Side-chain swaps in a nanobody against a DUF7793 protein

The target was a DUF7793 domain-containing protein from Thalassotalea.

Target sequence: MIQNQHGCVHIECQGNIIIATLTGAFNDLGANTYAQGVEKVVESFHENKYAILVDNTKLEGGTPEAYQIVEQHNQWLNSTSLVAKAFVVRSEVTTNLIKSLSPSVNQQTTKSFNEKSEAMKWLQTLLK

Starting nanobody, numbered sequentially along the chain: QVQLQESGGGLVQAGGSLRLSCAASGSTRPFSEMGWYRQAPGKLRELVAAIRIDGSTKYADSVKGRFTISRDNAKNTVYLQMNSLKAEDTAVYYCNAWRWENNVLDIYWGQGTQVTVSS

The predicted pose of the binder on its target:
Amino acid sequence: MIQNQHGCVHIECQGNIIIATLTGAFNDLGANTYAQGVEKVVESFHENKYAILVDNTKLEGGTPEAYQIVEQHNQWLNSTSLVAKAFVVRSEVTTNLIKSLSPSVNQQTTKSFNEKSEAMKWLQTLLK
Amino acid sequence: QVQLQESGGGLVQAGGSLRLSCAASGSTRPFSEMGWYRQAPGKLRELVAAIRIDGSTKYADSVKGRFTISRDNAKNTVYLQMNSLKAEDTAVYYCNAWRWENNVLDIYWGQGTQVTVSS
């Protein structure tokens, strides 16, 4: 059976950097897949420092329930060894919206980028 | 293509028992973790129980002592034994499984099975 989630989530790791790619519009199922997937990876790092790159260049938005899940997720992340989160976006408008709908992001070290490669460089520098 | 298929849901009177099963098809490789989530109307999906390939388990506080999760790795199947059911256990129950594929995390969900507990 093909996964029956709204939106697509791809999660991979390169070292202690979690790379999540979000495509389409997200309901609660898609947001749970993203949040729980990232949290499972964080648990595999135990207490070691890590970073997250979130590729939002193809993100089309989400339901109110999806943003509730993302906010709970960010509250949880703020109790971990997260060093920094990079947002890859086509526009800062996307990042500003995420911060308004998930205020717990404001406690994180974050930066927005137009290019994934520049985001990766920044995160790698911070994890040294 | 991995598919998760739940079964065993239905209508049951309070105090009763149900056993849910979730069989994974389309893969011979075991999952790192299999588990159950539930969603009641108007609520967010919540973890009920999970079991890792090494047999370790975790449970939501609301079900501890009443629910037991188990897995059969040979059949790629996870089970949830639900005893002493209460009206608040009424929900759609979703099977979940995940594993690493090299450096990529593969996450799968079932379509859900309804559990209704009548008083």
């Amino acid at each position: 059976m093909i996964q029956n989630q709204h939106g697509c989530v791809h999660i991979e790791c390169q070292g202690n950097i979690i790379i999540a790619t979000l495509t389409g519009a997200f309901n609660d199922l898609g947001a749970n897949t993203y949040a729980q997937g990232v949290e499972k990876v964080v648990e595999s790092f135990h207490e070691n420092k890590y970073a997250i790159l979130v590729d939002n260049t193809k993100l089309e938005g989400g339901t109110p329930e999806a943003y509730q899940i993302v906010e709970q997720h960010n509250q949880w992340l703020n109790s971990t060894s997260l060093v920094a989160k990079a947002f890859v976006v086509r526009s800062e408008v996307t990042t500003n919206l995420i911060k308004s709908l998930s205020p717990s992001v404001n406690q994180q070290t974050t930066k927005s980028f137009n290019e994934k490669s520049e985001a990766m460089k920044w995160l790698q520098t911070l994890l040294k | 293509q991995v598919q998760l298929q739940e079964s065993g849901g239905g209508l049951v009177q309070a105090g009763g028992s149900l056993r849910l099963s979730c069989a994974a098809s389309g893969s011979t490789r075991p999952f790192s973790e299999m588990g159950w989530y539930r969603q009641a109307p108007g609520k967010l999906r919540e973890l009920v129980a999970a079991i890792r390939i090494d047999g370790s388990t975790k449970y939501a506080d609301s079900v501890k002592g009443r629910f037991t999760i188990s897995r059969d790795n040979a059949k790629n199947t996870v089970y949830l034994q639900m005893n002493s059911l209460k009206a608040e256990d009424t929900a759609v129950y979703y099977c979940n499984a995940w594993r690493w594929e090299n450096n990529v995390l593969d996450i799968y969900w079932g379509q859900g099975t309804q559990v209704t507990v009548s008083s």

Every structure and outcome described here came from computation, and none from measurement.

The first mutant carried I53V, and its predicted affinity stayed about level with that of the starting design. Position 53 lay in the binder's CDR2, where neither isoleucine nor the smaller valine kept up any contact with the target. The missing methylene group probably had no interaction to lose. The starting design remained the template, the best design so far and the one on which the next swap was made.

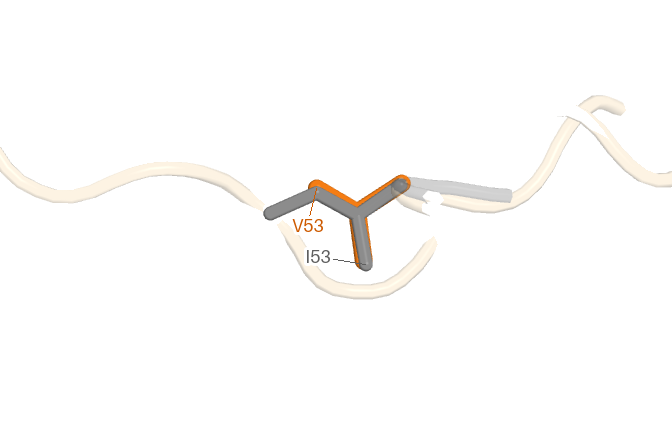
Close-up of I53V, with the old side chain in gray and the new one in orange; target residues, blue in these views, are too distant to appear here. The close-ups each come from a single predicted structure, whose polar contacts are dashed; the discussion ignores those that don't recur across predictions.

Upon D54G, also in CDR2, the complex was predicted to form about as readily as before. Neither aspartate nor glycine had a lasting partner on the target. Elsewhere, the binder's framework residue R45 came to rest against target L29, without an evident benefit. The swap was not kept.

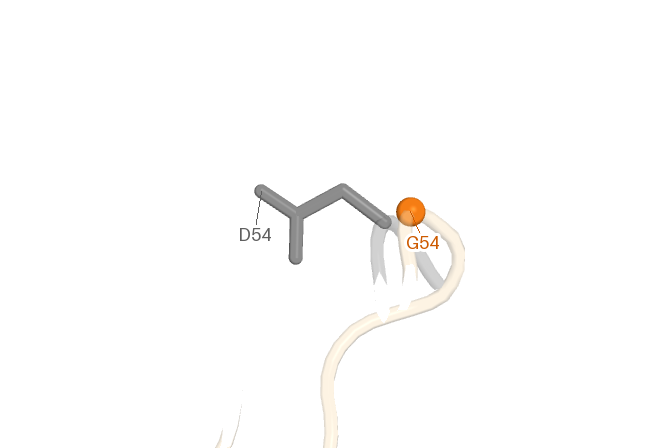
Close-up of D54G, with no target residue near enough to be drawn.

For R52Y in CDR2 together with V104Y in CDR3, the computed binding outlook was strongly negative. In the template, binder R52 only grazed target E43, while binder V104 lay against H10 and E12 on a strand of the target. With two bulky tyrosines in their places, the nanobody could not be positioned reliably. The loss could not be assigned to either swap alone, and both were dropped.

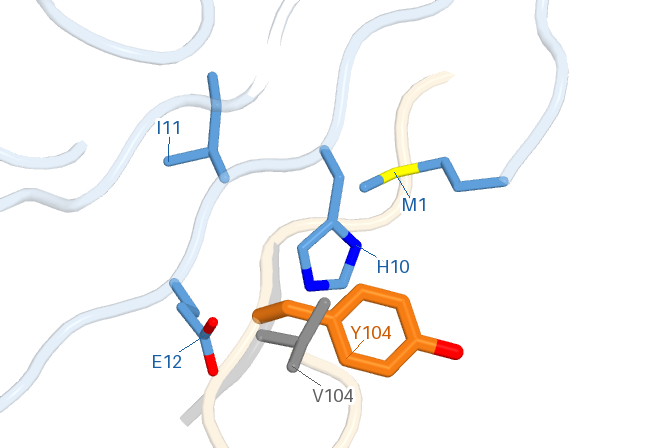
Close-up of V104Y with target residues M1, H10, I11 and E12.

With I107N in place in CDR3, the target was predicted to be engaged far more weakly than by the template. The isoleucine had rested on T33 in a target helix, and the mutant yielded no dependable binding geometry. Asparagine is not much smaller than isoleucine, but its amide is costly to bury without hydrogen-bond partners, so the site probably needed a nonpolar surface. Isoleucine stayed.

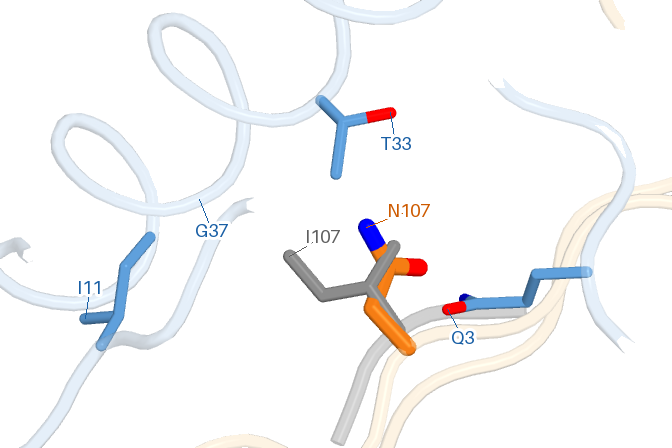
Close-up of I107N laid onto the template's pose, with target residues Q3, I11, T33 and G37.

When the binder underwent R29F in CDR1 and L105I in CDR3, its complex was predicted to form more readily. Binder position 29 had no persistent target contact before or after. Binder L105 had made a backbone-to-backbone hydrogen bond with target I11 and packed against I11 and G37. Isoleucine preserved all of this and also reached target K40 and V41, suggesting that its branching fitted more snugly between the target's strand and helix.

Other contacts shifted too. Binder N96 gained a hydrogen bond to target Q36, and binder I107 began to pack against Q36 while binder Y37 ceased to. Binder N103 lost one of its hydrogen bonds to the backbone of target C13, and binder R52 came near the like charge of target K40. The contacts made L105I the easier swap to rationalize, but neither was tested alone, so the gain belonged to the pair. The double mutant became the template.

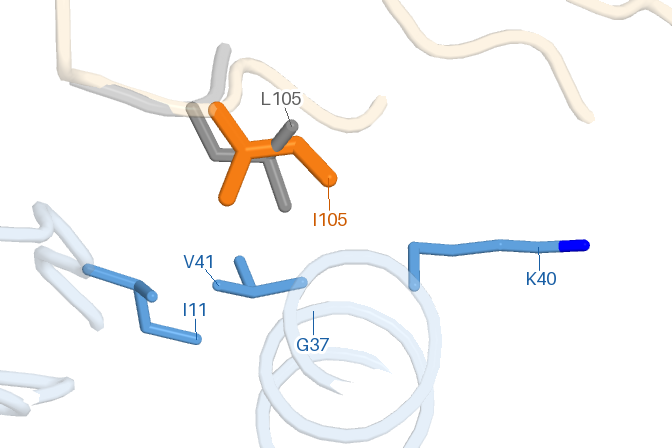
Close-up of L105I with target residues I11, G37, K40 and V41.

Next Y108I in CDR3 was examined, and predicted binding was diminished by it. Neither side chain touched the target consistently. Binder R45 gained packing against target L29, and binder R52 no longer sat near target K40, neither of which looked harmful. The contacts therefore did not explain the result, although the tyrosine may have helped to support the loop. The template kept Y108.

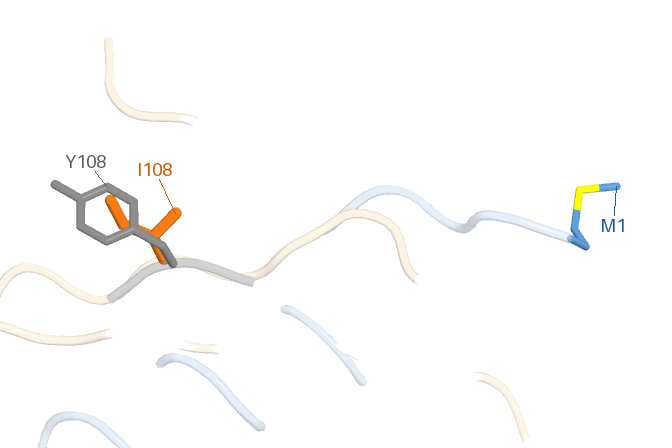
Close-up of Y108I with target residue M1.

The CDR3 mutant V104F retained roughly the predicted affinity of the template. Valine, in this template, touched only target H10, whereas phenylalanine covered both H10 and E12. Binder N103 also recovered its additional hydrogen bond to the backbone of target C13. There was evidently room for an aromatic ring on this face of the strand, but the added contact brought no clear advantage, and the swap was not carried forward.

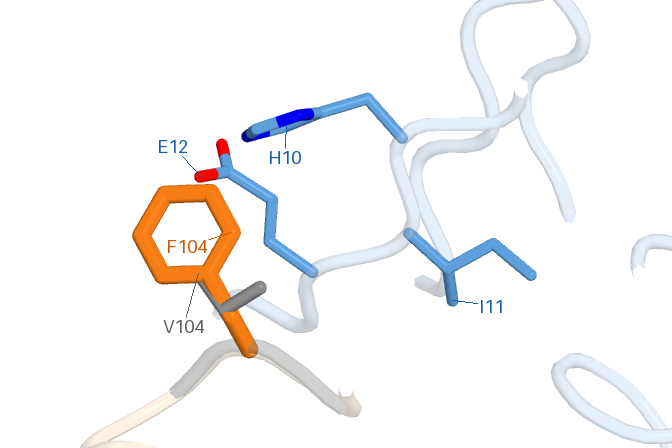
Close-up of V104F with target residues H10, I11 and E12.

Upon N103G in CDR3, the modelled complex formed less readily. Glycine made the same main-chain hydrogen bond with target C13 as asparagine had, so no lost contact accounted for the decline. One possibility was that glycine loosened the loop, raising the cost of ordering it against the target strand. Asparagine was retained.

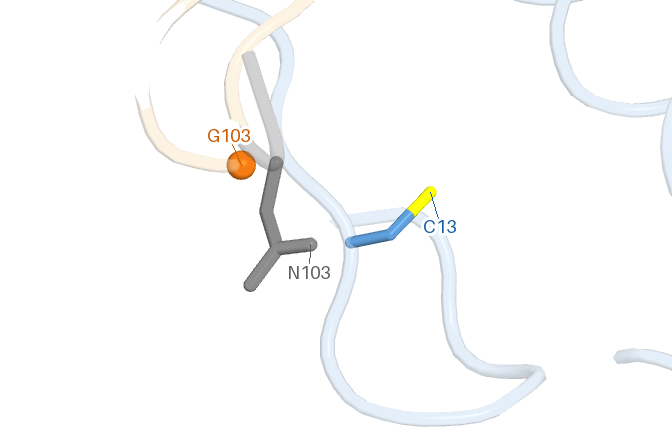
Close-up of N103G with target residue C13.

The predicted binding outlook for N96I combined with I105N, both in CDR3, was much poorer than the template's. Binder N96 had hydrogen-bonded to target Q36, and binder I105 had nestled among target I11, G37, K40 and V41. No trustworthy arrangement of the complex emerged for the mutant. One swap removed a hydrogen-bonding amide and the other put an amide into a largely nonpolar site, so either or both could have been responsible. Neither was adopted.

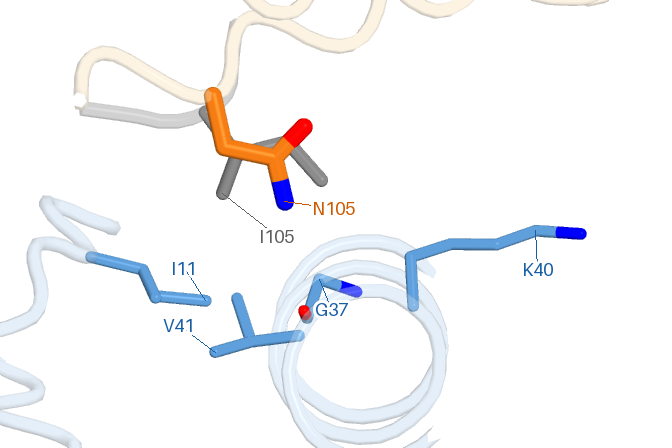
Close-up of I105N laid onto the template's pose, with target residues I11, G37, K40 and V41.

With E33Q in place in CDR1, the target was engaged far less well in the prediction than by the template. The binder's glutamate had formed a salt bridge with K40 on the target helix, and with glutamine the nanobody's placement became uncertain. Glutamine has nearly the same shape and can still form hydrogen bonds, so the comparison pointed to the negative charge as the feature that mattered. The template was unchanged.

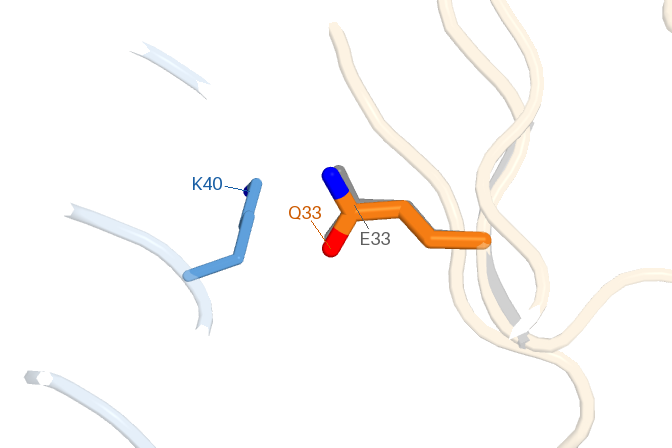
Close-up of E33Q laid onto the template's pose, with target residue K40.

When the binder underwent N103L, its complex was expected to form far less readily. The template's backbone hydrogen bond from this position to target C13 could not be assessed in the mutant, which had no well-defined binding mode. Asparagine and glycine both adopt turn conformations that leucine takes up poorly. A turn of that kind would explain why leucine cost more than glycine had, though this remained an inference. The swap was discarded.

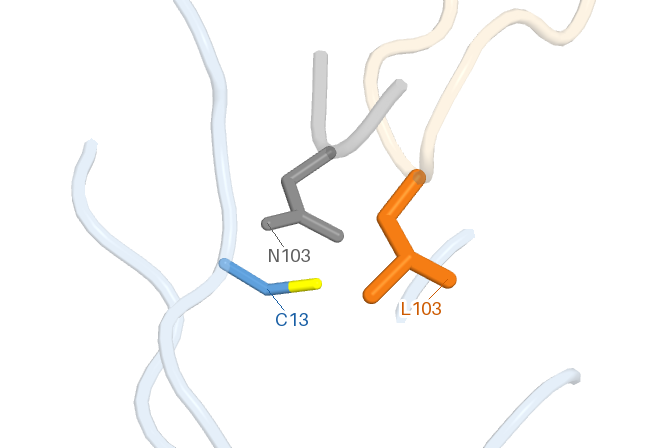
Close-up of N103L laid onto the template's pose, with target residue C13.

The pair N103A and I105H was then examined, and computed binding was greatly diminished by it. In the template, these two CDR3 positions held the target strand through backbone hydrogen bonds to C13 and I11, respectively. The mutant could not be placed with any assurance. Alanine may have disfavored the loop's shape, and histidine's polar ring may have fitted poorly where isoleucine had packed, but their effects could not be separated. Both swaps were set aside.

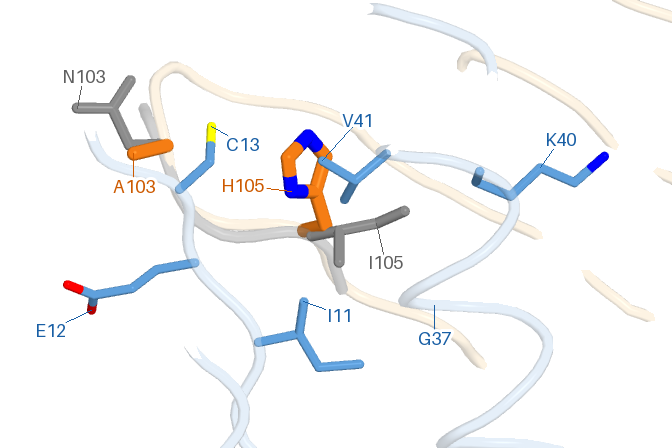
Close-up of I105H and N103A laid onto the template's pose, with target residues I11, E12, C13, G37, K40 and V41.

For E33S, predicted affinity fell far below that of the template. Serine is neutral and much shorter than glutamate, so it could not reproduce the salt bridge to target K40, and no convincing complex was obtained. A small hydroxyl group seemed no more able to replace the charge than an amide had been. The binder kept E33.

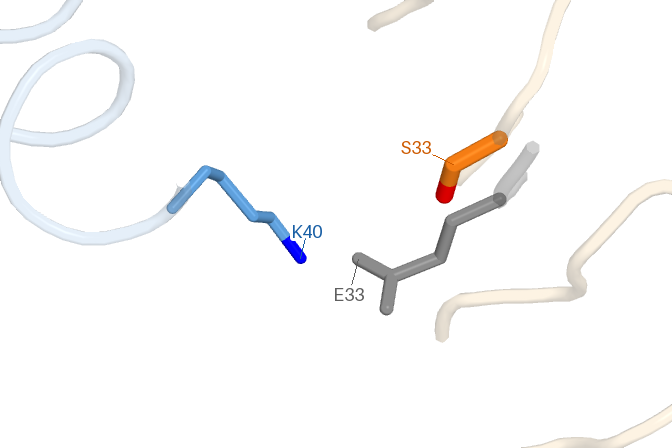
Close-up of E33S with target residue K40.

Upon W100F in CDR3, the complex was predicted to form more readily. Tryptophan had lain against target C13 and V41. Phenylalanine kept both contacts and added target S44, while binder N103 gained packing against C13. The smaller ring apparently settled more comfortably between strand and helix, an example of how reducing a side chain can extend its contacts. This mutant became the template, now carrying R29F, L105I and W100F.

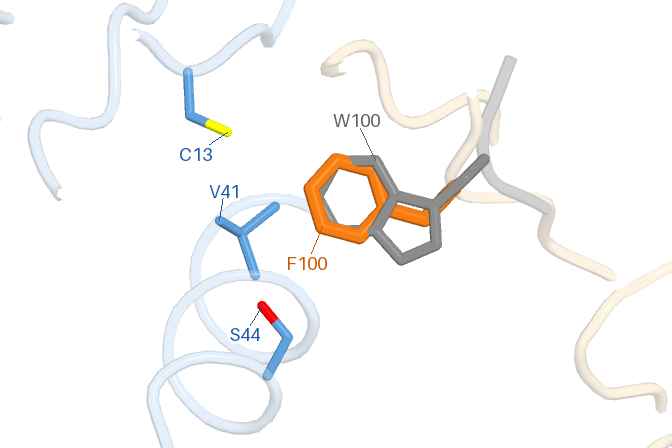
Close-up of W100F with target residues C13, V41 and S44.

The modelled binding outlook for E33L was strongly unfavorable. Where glutamate had paired with target K40, leucine offered only hydrocarbon, and the prediction did not settle on a reliable orientation. Leucine can in principle lie along the aliphatic stem of a lysine, but it cannot complement the charged tip. Amide, hydroxyl and hydrocarbon replacements had all brought large losses, with the missing charge as their likely common cause. Glutamate again stayed.

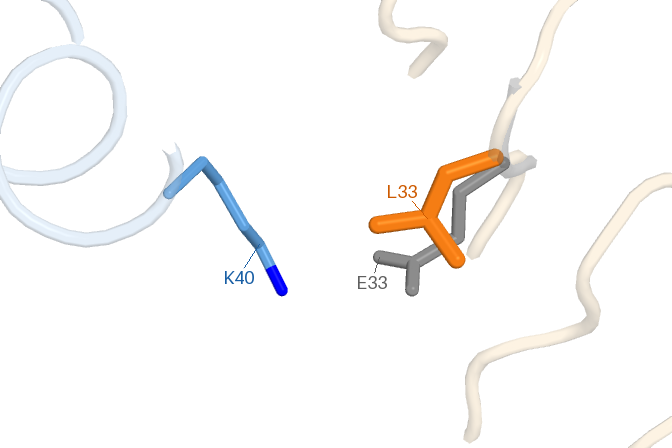
Close-up of E33L laid onto the template's pose, with target residue K40.

With I107M in place, the target was predicted to be engaged less well than by the template. Isoleucine had covered target T33, Q36 and G37, whereas methionine touched only the latter two. Binder N96 also lost its hydrogen bond to target Q36. New packing of binder Y37 on target Q36 and of binder W109 on target N32 did not compensate, nor did a salt bridge from binder K58 to target E43. Methionine cost less than asparagine had in an earlier template, which suggested that nonpolar character mattered here and that a compact, branched shape helped further. The swap was not kept.

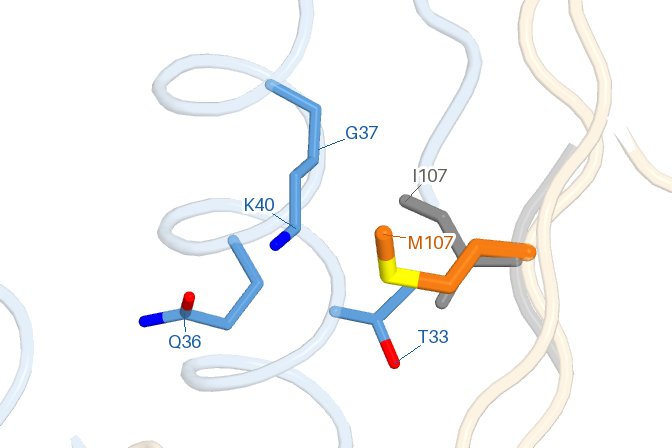
Close-up of I107M with target residues T33, Q36, G37 and K40.

When the binder underwent S32N in CDR1, its complex was computed to form more readily. Neither serine nor asparagine made a sustained contact with the target, and no contact changed elsewhere, so the interface offered no explanation. An influence on the loop that presented the neighboring binder residue E33 was conceivable but not shown. This mutant became the template.

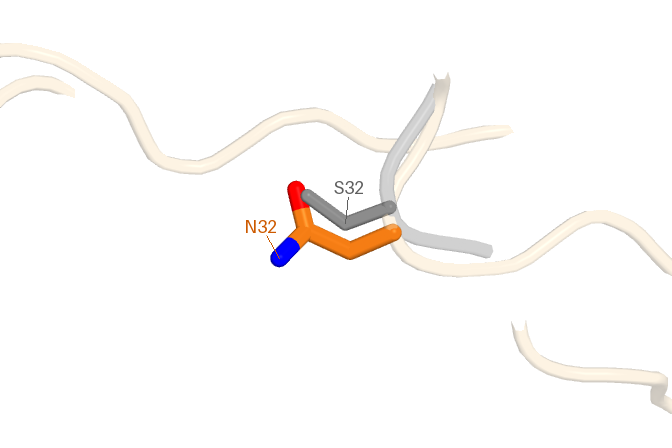
Close-up of S32N, with no target residue near enough to be drawn.

The swap I105F was examined in CDR3, and predicted binding was sharply reduced by it. Like isoleucine, phenylalanine made the backbone hydrogen bond with target I11 and touched I11, G37, K40 and V41. The differences lay around it. Binder F100 lost its packing against target V41 and S44, and binder N96 lost its hydrogen bond to target Q36, while binder Y37 and W109 gained packing on Q36. The larger ring probably overfilled the site and displaced its neighbors, even though its own partners were unchanged. Isoleucine was retained.

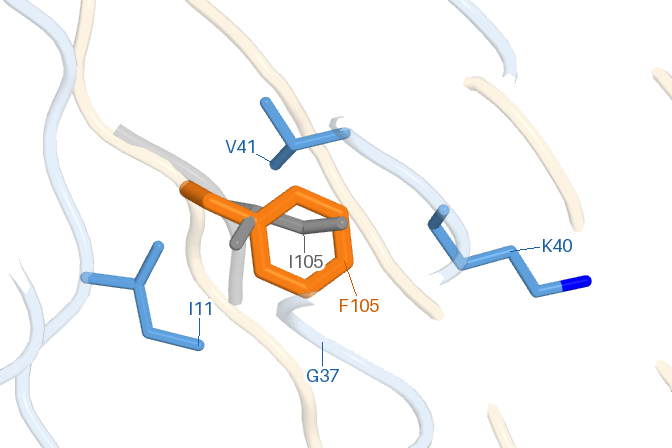
Close-up of I105F with target residues I11, G37, K40 and V41.

The best design overall carried R29F, S32N, W100F and L105I. It was predicted to bind far better than the starting nanobody, and its interface was modelled with confidence.

Its sequence: QVQLQESGGGLVQAGGSLRLSCAASGSTFPFNEMGWYRQAPGKLRELVAAIRIDGSTKYADSVKGRFTISRDNAKNTVYLQMNSLKAEDTAVYYCNAWRFENNVIDIYWGQGTQVTVSS

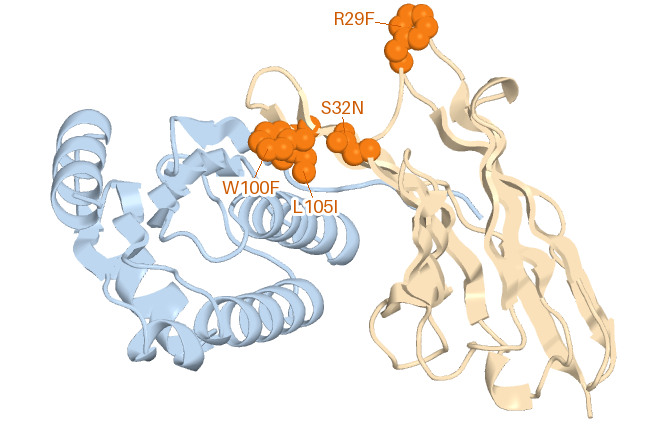
The whole final complex, with the target in pale blue, the binder in pale orange and the side chains that differ from the start as orange spheres.

Taken together, the predictions favored a binder whose CDR3 paired with the target strand, through backbone hydrogen bonds from positions 103 and 105 to target C13 and I11, while laying well-sized nonpolar side chains against the adjacent helix. The preferred binder residues were phenylalanine at 100 against target C13, V41 and S44, asparagine at 103, and isoleucine at 107 against target T33, Q36 and G37. Binder position 105 was best served by a branched aliphatic residue, with isoleucine favored in the company of R29F. In CDR1, the predictions strongly favored glutamate at 33 opposite target K40, and preferred asparagine to serine at 32 for no visible reason.

Further contacts completed the modelled interface, although none was probed by a single swap. Binder Y37 and N96 hydrogen-bonded to target Q36, and binder W98 lay against target K40. From the binder's framework, L44 rested on target Q68 and I69, while W109 packed against target L29 and hydrogen-bonded to T33.

The predictions argued against neutral residues at binder position 33, glycine or leucine at 103, phenylalanine at 105, asparagine or methionine at 107, and isoleucine at 108. Polar residues at 105 and tyrosines at 52 and 104 also fared badly, but only double mutants tested them. The swaps at 53 and 54 and a phenylalanine at 104 made little difference. On the whole, the predictions favored a matched charge and a close fit over added bulk.